# A minibinder at the surface of an SMI1/KNR4 family protein

The starting design was an 82-residue, largely helical minibinder directed at an SMI1/KNR4 family protein from Bacteroidales.

Target sequence: MEQSIPNLFEIVYSNVGGTKYNVEEQKYMDFIPGFLLIHIDEWISHYRKLAQITNNIYFPILCNYSSDYIAMNGLTGEICEIFHDEESIGVLFKDSNHFFKTLVANYKNNVYFLDDDGYLDYDEDKEYEVASQLNPDVAYWKI

Starting binder sequence: RRRRRSSEEEREEREGRRGEFDESSLLAVALIIAAPFGISDEELEELKENKRELEEVVEEKGFEHYAQALIIAIDIIEEFFE

Predicted structure:
Amino acid sequence: MEQSIPNLFEIVYSNVGGTKYNVEEQKYMDFIPGFLLIHIDEWISHYRKLAQITNNIYFPILCNYSSDYIAMNGLTGEICEIFHDEESIGVLFKDSNHFFKTLVANYKNNVYFLDDDGYLDYDEDKEYEVASQLNPDVAYWKI
Amino acid sequence: RRRRRSSEEEREEREGRRGEFDESSLLAVALIIAAPFGISDEELEELKENKRELEEVVEEKGFEHYAQALIIAIDIIEEFFE
Repeated sequence: MEQSIPNLFEIVYSNVGGTKYNVEEQKYMDFIPGFLLIHIDEWISHYRKLAQITNNIYFPILCNYSSDYIAMNGLTGEICEIFHDEESIGVLFKDSNHFFKTLVANYKNNVYFLDDDGYLDYDEDKEYEVASQLNPDVAYWKI
Repeated sequence: RRRRRSSEEEREEREGRRGEFDESSLLAVALIIAAPFGISDEELEELKENKRELEEVVEEKGFEHYAQALIIAIDIIEEFFE
């Protein structure tokens, strides 16, 4: 698992020419409501911060500007929610496939929506309903 | 239960921040998600179906700006693991 990080950068820089996709406004940077894709130039820094916060191996995927993360558990492959000021870690999805499937369903089923100012936001009750149906074995959604 | 902060709630923190996606970051995320544990042929087919569904939703509901990175990430996973 540790060897995949050097390979990651080698593979990335060998396979892409650095194409950039401009967005007109900062709010369009959201991958999901409130969370942005980790920039490759900052990935190592975020990885190290997660290691300090959790004392475990997590691969950062998304972050906000409050040092909270959506990250993959490097041992289990589970997709987790990690708040910088909470000791407990929320396991959201069993694996990446359930992660993508649920995100797509959230866009499809109006869990995610645009508010009056065009910001992406989400309905927590609907998120619970959709995610529990798609992730029946994940305790996070069962309440 | 703790609600994740929205981008509206972080508006001041986001001021002056980067307004672009780059292909390198999209590829990195795709590889982090798919590479450490592999992806089965069955899982890959499910991702292709999810991508098609997302493309339809984007066209129908106008999420193009927000869902574009997710669609590209799935495209990269498909290409890399086929």

All structures and binding outcomes described here were computed, not measured.

The binder's arginine-rich N-terminal tail lay among acidic target residues, and its short strand paired with the target backbone at Tyr21. Its second helix rested against the target's Leu8, Val12, Leu37 and Ile40, while the third and fourth covered a patch including the target's Phe31, Phe100 and Tyr107. Each variant carried substitutions in the binder and was compared with its parent, the best design so far, called the current lead.

## The strand, the tail and neighbouring helices

The variant combining F21I, H65A and Y66F was predicted to fall far behind the starting design. Binder Phe21 had rested on target Tyr21 and Val23, and binder His65 and Tyr66 on target Tyr28, with Tyr66 also hydrogen-bonding to the backbone of target Gly118. The variant could not be placed reliably. Lost aromatic surface or the missing hydroxyl may have been responsible.

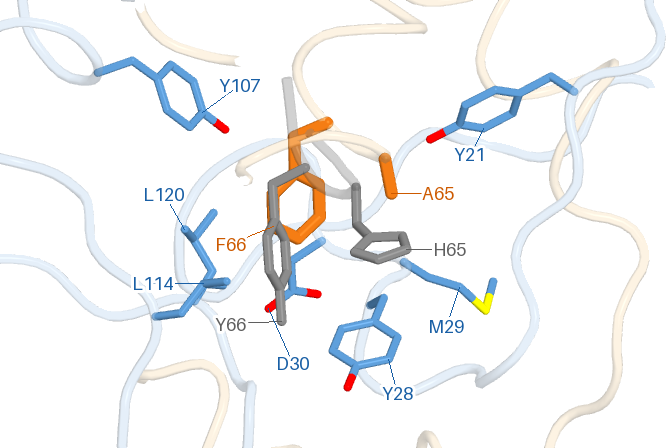
Y66F and H65A, with old side chains gray, new ones orange and target residues, including Tyr28, Asp30 and Leu114, blue. Only one of the repeated predictions is pictured each time, with dashes for its possible hydrogen bonds; only those that persist from model to model count as bonds in the text.

With R1N and R2Q, predicted binding suffered. Binder Asn1 settled against target Tyr128, but Gln2, while still touching target Phe83, lacked the arginine's salt bridges to target Asp85 and Glu86. Removing positive charge beside this acidic loop was a plausible cost.

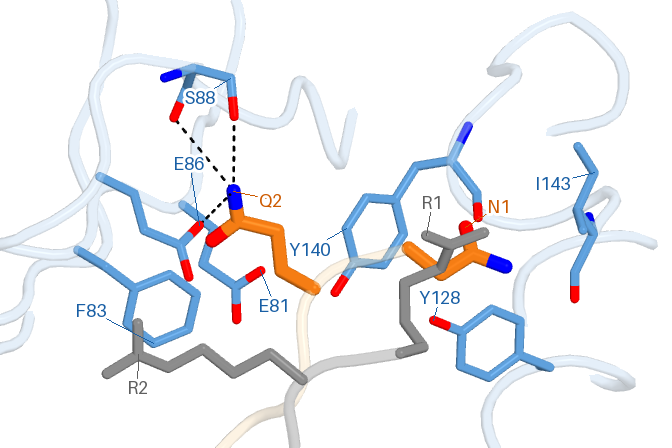
R1N and R2Q near target Phe83, Glu86 and Tyr128.

The modelled affinity of the R1D and E20M variant came out behind the current lead. Binder Asp1 formed a backbone hydrogen bond to target Glu124 but brought like charges together, and binder Met20 gave up the glutamate's salt bridge to target Lys20. Either electrostatic change could have contributed.

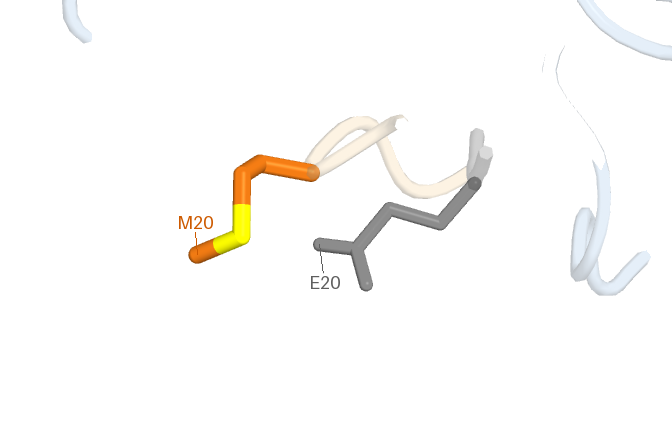
E20M, with the old binder overlaid on the new pose and no target residue near enough to draw.

The E23T and A28S variant was expected to trail the current lead. Binder Glu23 had lain against target Val16 and hydrogen-bonded to target Thr19, while binder Ala28 had touched target Ile40. No dependable pose emerged, so a shorter reach at 23 and a hydroxyl facing hydrocarbon at 28 remained only possible explanations.

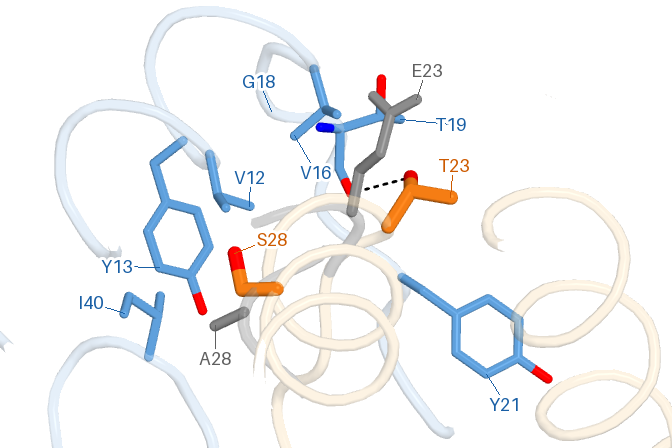
E23T and A28S near target Val16, Thr19 and Ile40.

## The third and fourth helices

With H65K, predicted binding improved, and this variant became the current lead. Binder Lys65 preserved the histidine's contact with target Tyr28 and added a salt bridge to target Glu24. Lysine probably suited the site because its methylene chain could lie along the ring while its charged tip reached the carboxylate.

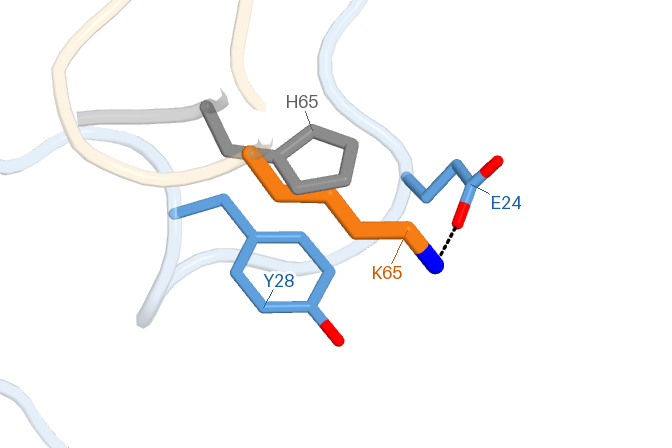
H65K beside target Glu24 and Tyr28.

The computed affinity of L47K fell below that of the current lead. In the binder's third helix, Leu47 had leaned on target Phe100; lysine left the ring and hydrogen-bonded to target Asn97. The polar contact apparently did not repay the lost hydrophobic packing.

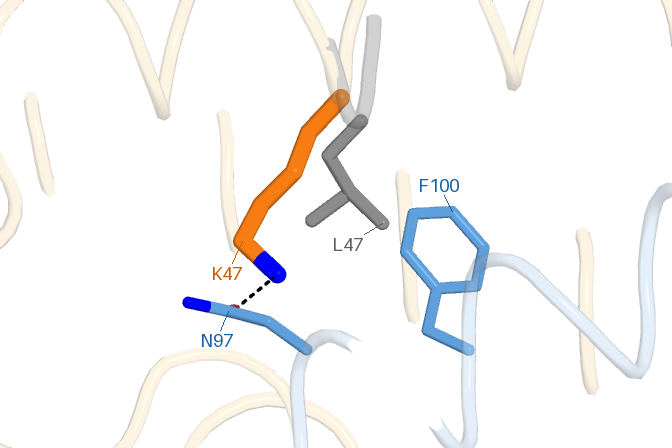
L47K beside target Asn97 and Phe100.

Together, S7E, R17K and F63M were predicted to come out ahead, and all were carried forward. Binder Glu7 lost the serine's hydrogen bond to target Asp30, and binder Lys17 only grazed target Tyr65. In the fourth helix, Met63 retained target Tyr107, Phe113 and Leu114 but released Leu120. The tail also rearranged, with binder Arg2 replacing Arg4 as the partner of target Glu127. The local changes, mostly losses, did not explain the gain.

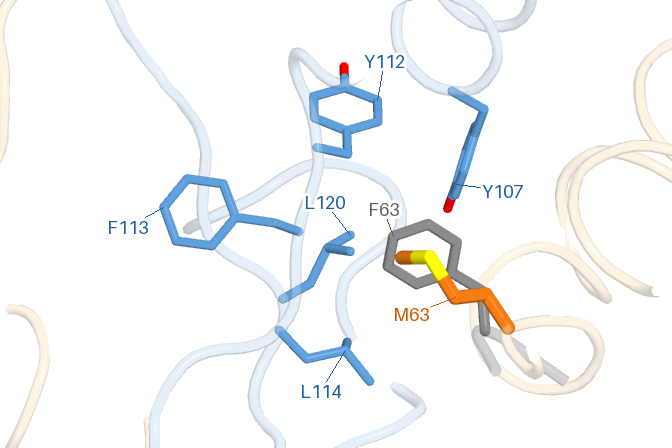
F63M among target Tyr107, Phe113, Leu114 and Leu120.

As for L70V, modelled binding was essentially unaffected, and the current lead stood. Valine in the binder's fourth helix reached target Phe31, Phe100 and Leu103 just as leucine had, suggesting that this hydrophobic site tolerated a smaller aliphatic group.

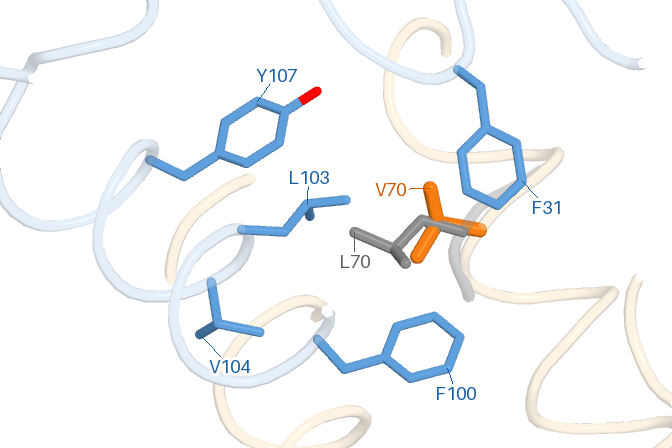
L70V against target Phe31, Phe100 and Leu103.

The predicted affinity of the L27I, L70R and I74E variant came out far behind. Binder Leu27 had contacted target Val12 and Val16, while binder Leu70 occupied the hydrophobic site and Ile74 brushed target Phe100. No trustworthy pose was found. The cost of burying charges against aromatic rings was a likely cause, although altered branching at 27 could not be excluded.

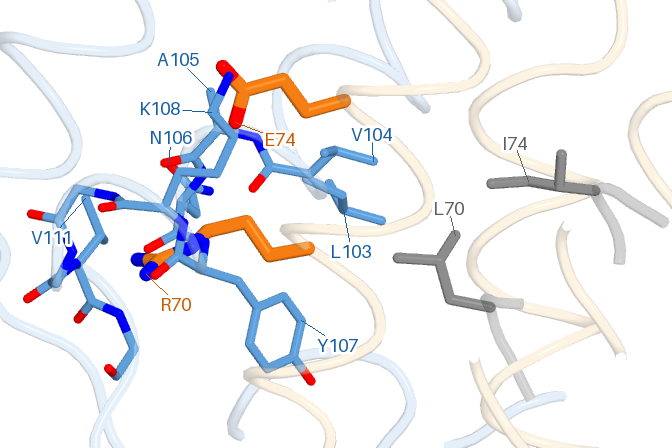
L70R and I74E, overlaid on the earlier design's pose, near target Leu103, Val104 and Tyr107.

The pairing of E46P with A73K was expected to bind far more weakly than the current lead. Binder Glu46 had hydrogen-bonded to target Asn97 and formed a salt bridge with target Lys101, and binder Ala73 had sat at the edge of target Phe100. The variant's placement was uncertain. Proline may have disrupted the third helix and its polar contacts, or lysine may have crowded a nonpolar surface.

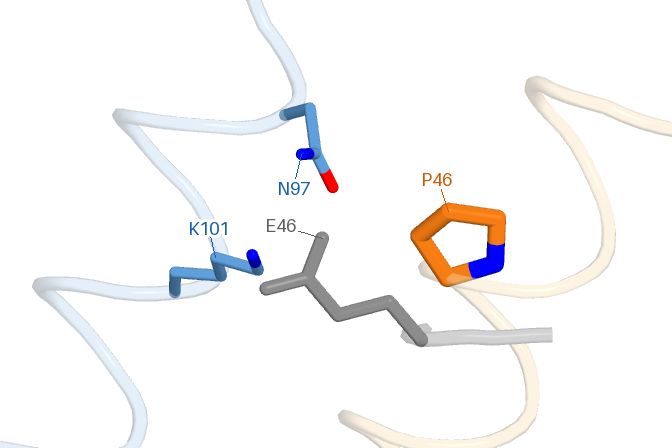
E46P beside target Asn97 and Lys101.

With L54Q, computed binding suffered severely. Binder Leu54 had joined the third helix to target Val104 and Tyr107, and the variant had no well-defined position on the target. Because glutamine is similar in size but polar, this single substitution suggested a strong need for hydrophobicity here.

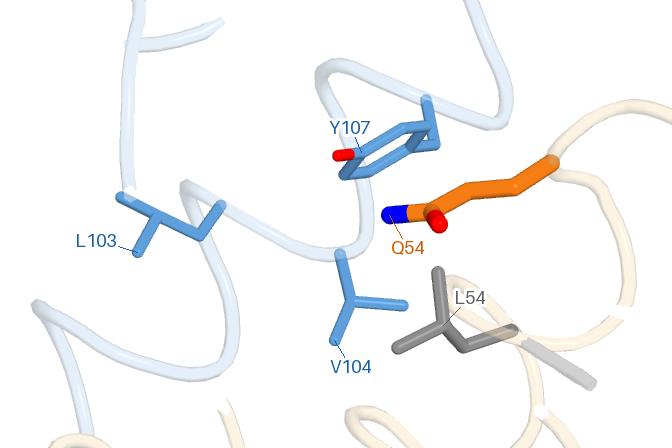
L54Q, overlaid on the earlier design's pose, near target Leu103, Val104 and Tyr107.

The modelled affinity of the L70V and A73V variant came out ahead, making it the current lead. Binder Val70 kept the leucine's partners, while Val73 reached target Phe31, which alanine had not engaged. Since L70V alone had been neutral, the gain pointed to A73V, at least alongside Val70. Its extra methyl groups probably filled space beside the ring.

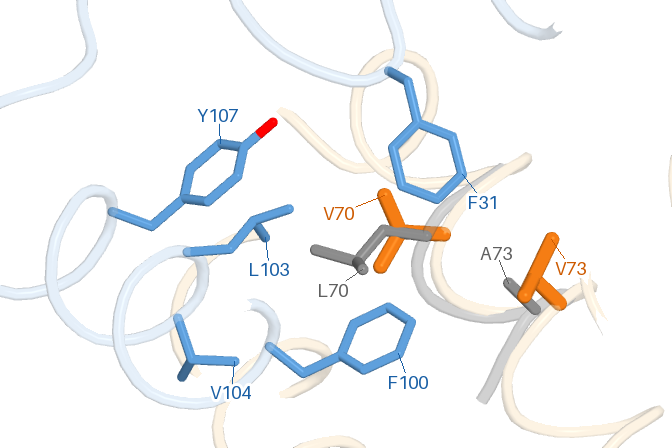
L70V and A73V against target Phe31, Phe100 and Leu103.

## The polar rim and the hydrophobic centre

The G19L, E23F and V70L variant was predicted to finish level with the current lead and was not retained. Binder Leu19 added contact with target Glu25 and Gln26. Binder Phe23 met target Phe9 and Val12 but forfeited side-chain hydrogen bonding to target Thr19. Binder Leu70 kept the same partners, although Val73 parted from target Phe31. Gains and losses may have cancelled.

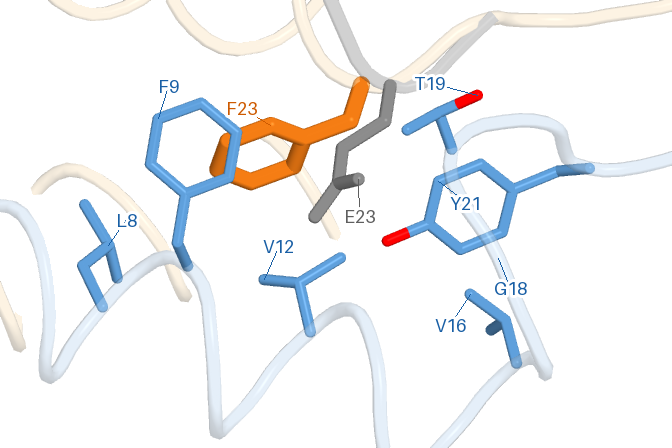
E23F near target Phe9, Val12 and Thr19.

With R1E, R4F and F80Y, expected binding hardly changed, and the current lead stayed. Binder Glu1 approached the like-charged target Glu124. Binder Phe4 exchanged a salt bridge to target Asp121 for packing against the target's Ile32 and Phe35, and binder Tyr80 drew closer to target Asn15. Added packing perhaps offset poorer electrostatics.

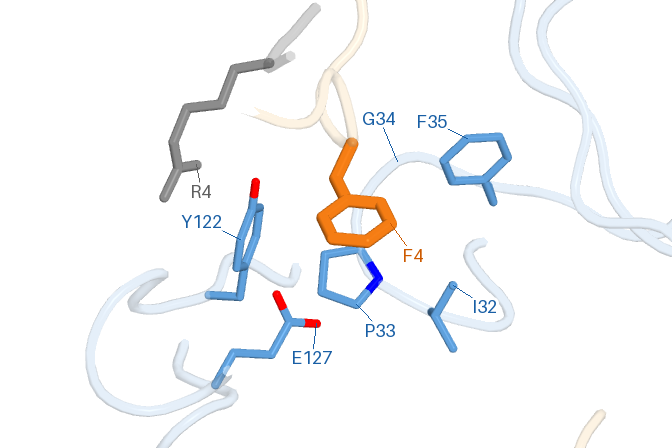
R4F near target Ile32, Phe35 and Tyr122, with the old binder overlaid on the new pose.

The computed affinity of the M63F, K65H and V70L variant fell far behind the current lead. Each substitution restored a starting residue. Binder His65 lost the salt bridge to target Glu24, consistent with the earlier benefit of lysine, yet binder Phe63 touched more of the target and Leu70 kept its neighbours. The contacts did not fully explain so large a decline.

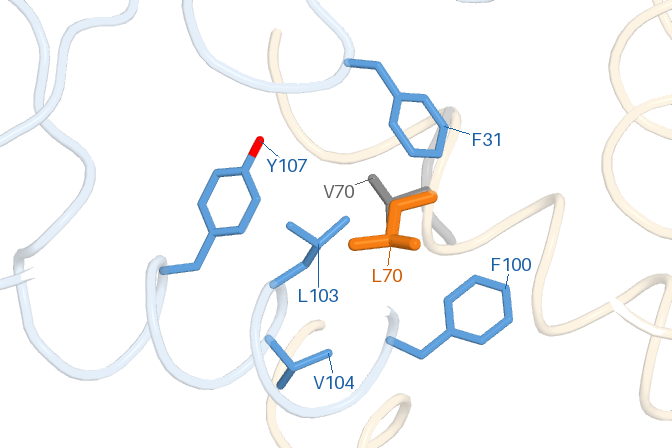
V70L against target Phe31, Phe100 and Leu103.

R14E was predicted to come out level and was not adopted. In the binder's first helix, Arg14 had formed a salt bridge with target Asp30, hydrogen-bonded to target Gln26 and lain against target Leu36, Tyr65 and Tyr119. Glutamate held no persistent contact. Why that loss cost so little was unclear, a reminder that a well-connected residue can still be dispensable.

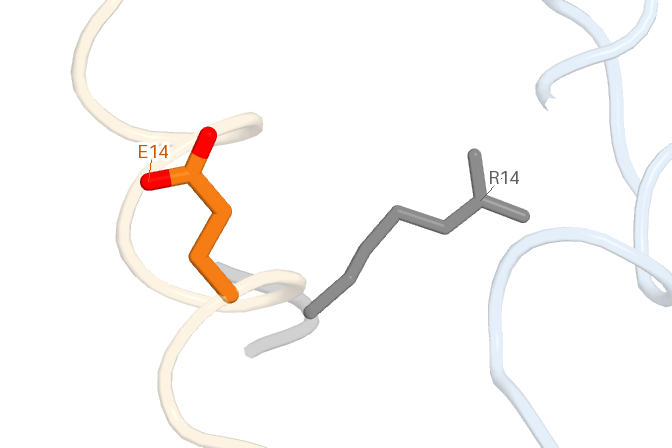
R14E, with the old binder overlaid on the new pose and no target residue near enough to draw.

With G19P and I33L, modelled binding improved, and both entered the current lead. Binder Pro19 kept the backbone hydrogen bond to target Val23 and added packing against target Val23, Glu25, Gln26 and Met29; its ring may also have stiffened the loop before the strand. Binder Leu33 retained target Ile61, Ser96 and Phe100, and its backbone gained a hydrogen bond to that serine. Neither substitution could be credited alone.

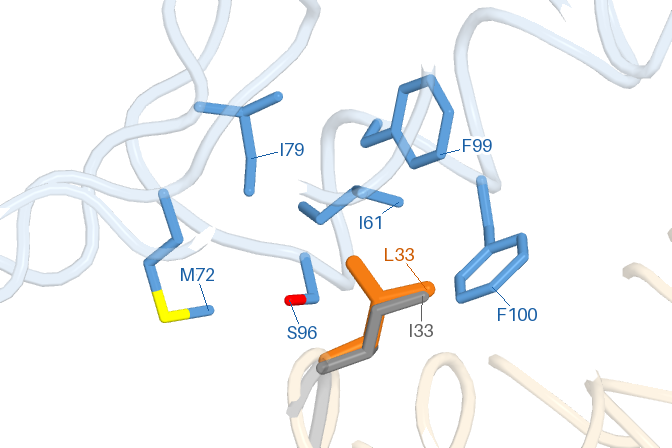
I33L among target Ile61, Ser96 and Phe100.

The predicted affinity of R1H came out even, leaving the current lead unchanged. Both arginine and histidine at the binder's N-terminus merely skimmed target Glu124, so there was probably little to gain or lose.

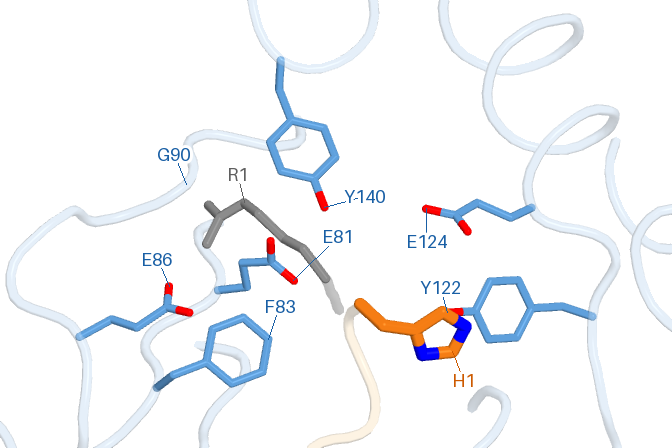
R1H with target Phe83, Glu124 and Tyr140.

## The interface as a whole

The best design carried S7E, R17K, G19P, I33L, F63M, H65K, L70V and A73V. Its complex was modelled with confidence, and it was predicted to bind far better than the starting design.

Final binder sequence: RRRRRSEEEEREEREGKRPEFDESSLLAVALILAAPFGISDEELEELKENKRELEEVVEEKGMEKYAQAVIIVIDIIEEFFE

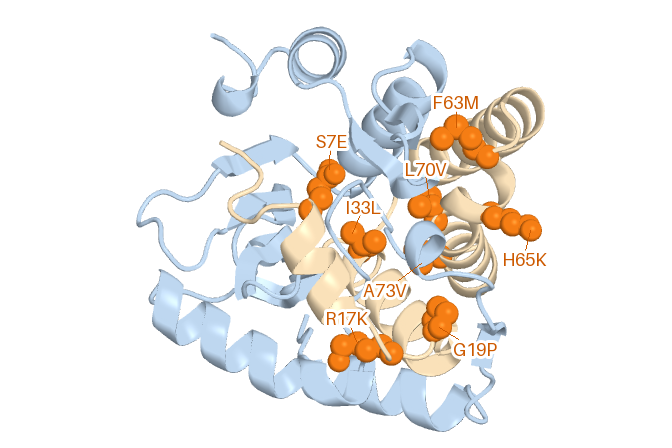
The final complex, with the target pale blue, the binder pale orange and side chains that differ from the start as orange spheres.

The predictions favored nonpolar coverage of the target's Phe31, Phe100, Leu103, Val104 and Tyr107. On the binder, this meant leucine at 47 and especially 54, and valine at 73 beside an aliphatic residue at 70. Binder Pro19 and Leu33 were favored as a pair, and Met63 only as part of a group. Charge was favored at the edge, where binder Lys65 could both lie on target Tyr28 and reach target Glu24.

More tentatively, since they changed only in combinations, the predictions favored keeping the binder's aromatic Phe21 and Tyr66 and its charged Arg2 and Glu20. Binder positions 1 and 14 tolerated the single substitutions tried. The changes to avoid were polar or charged side chains facing the hydrophobic patch and, less certainly, proline within the third helix.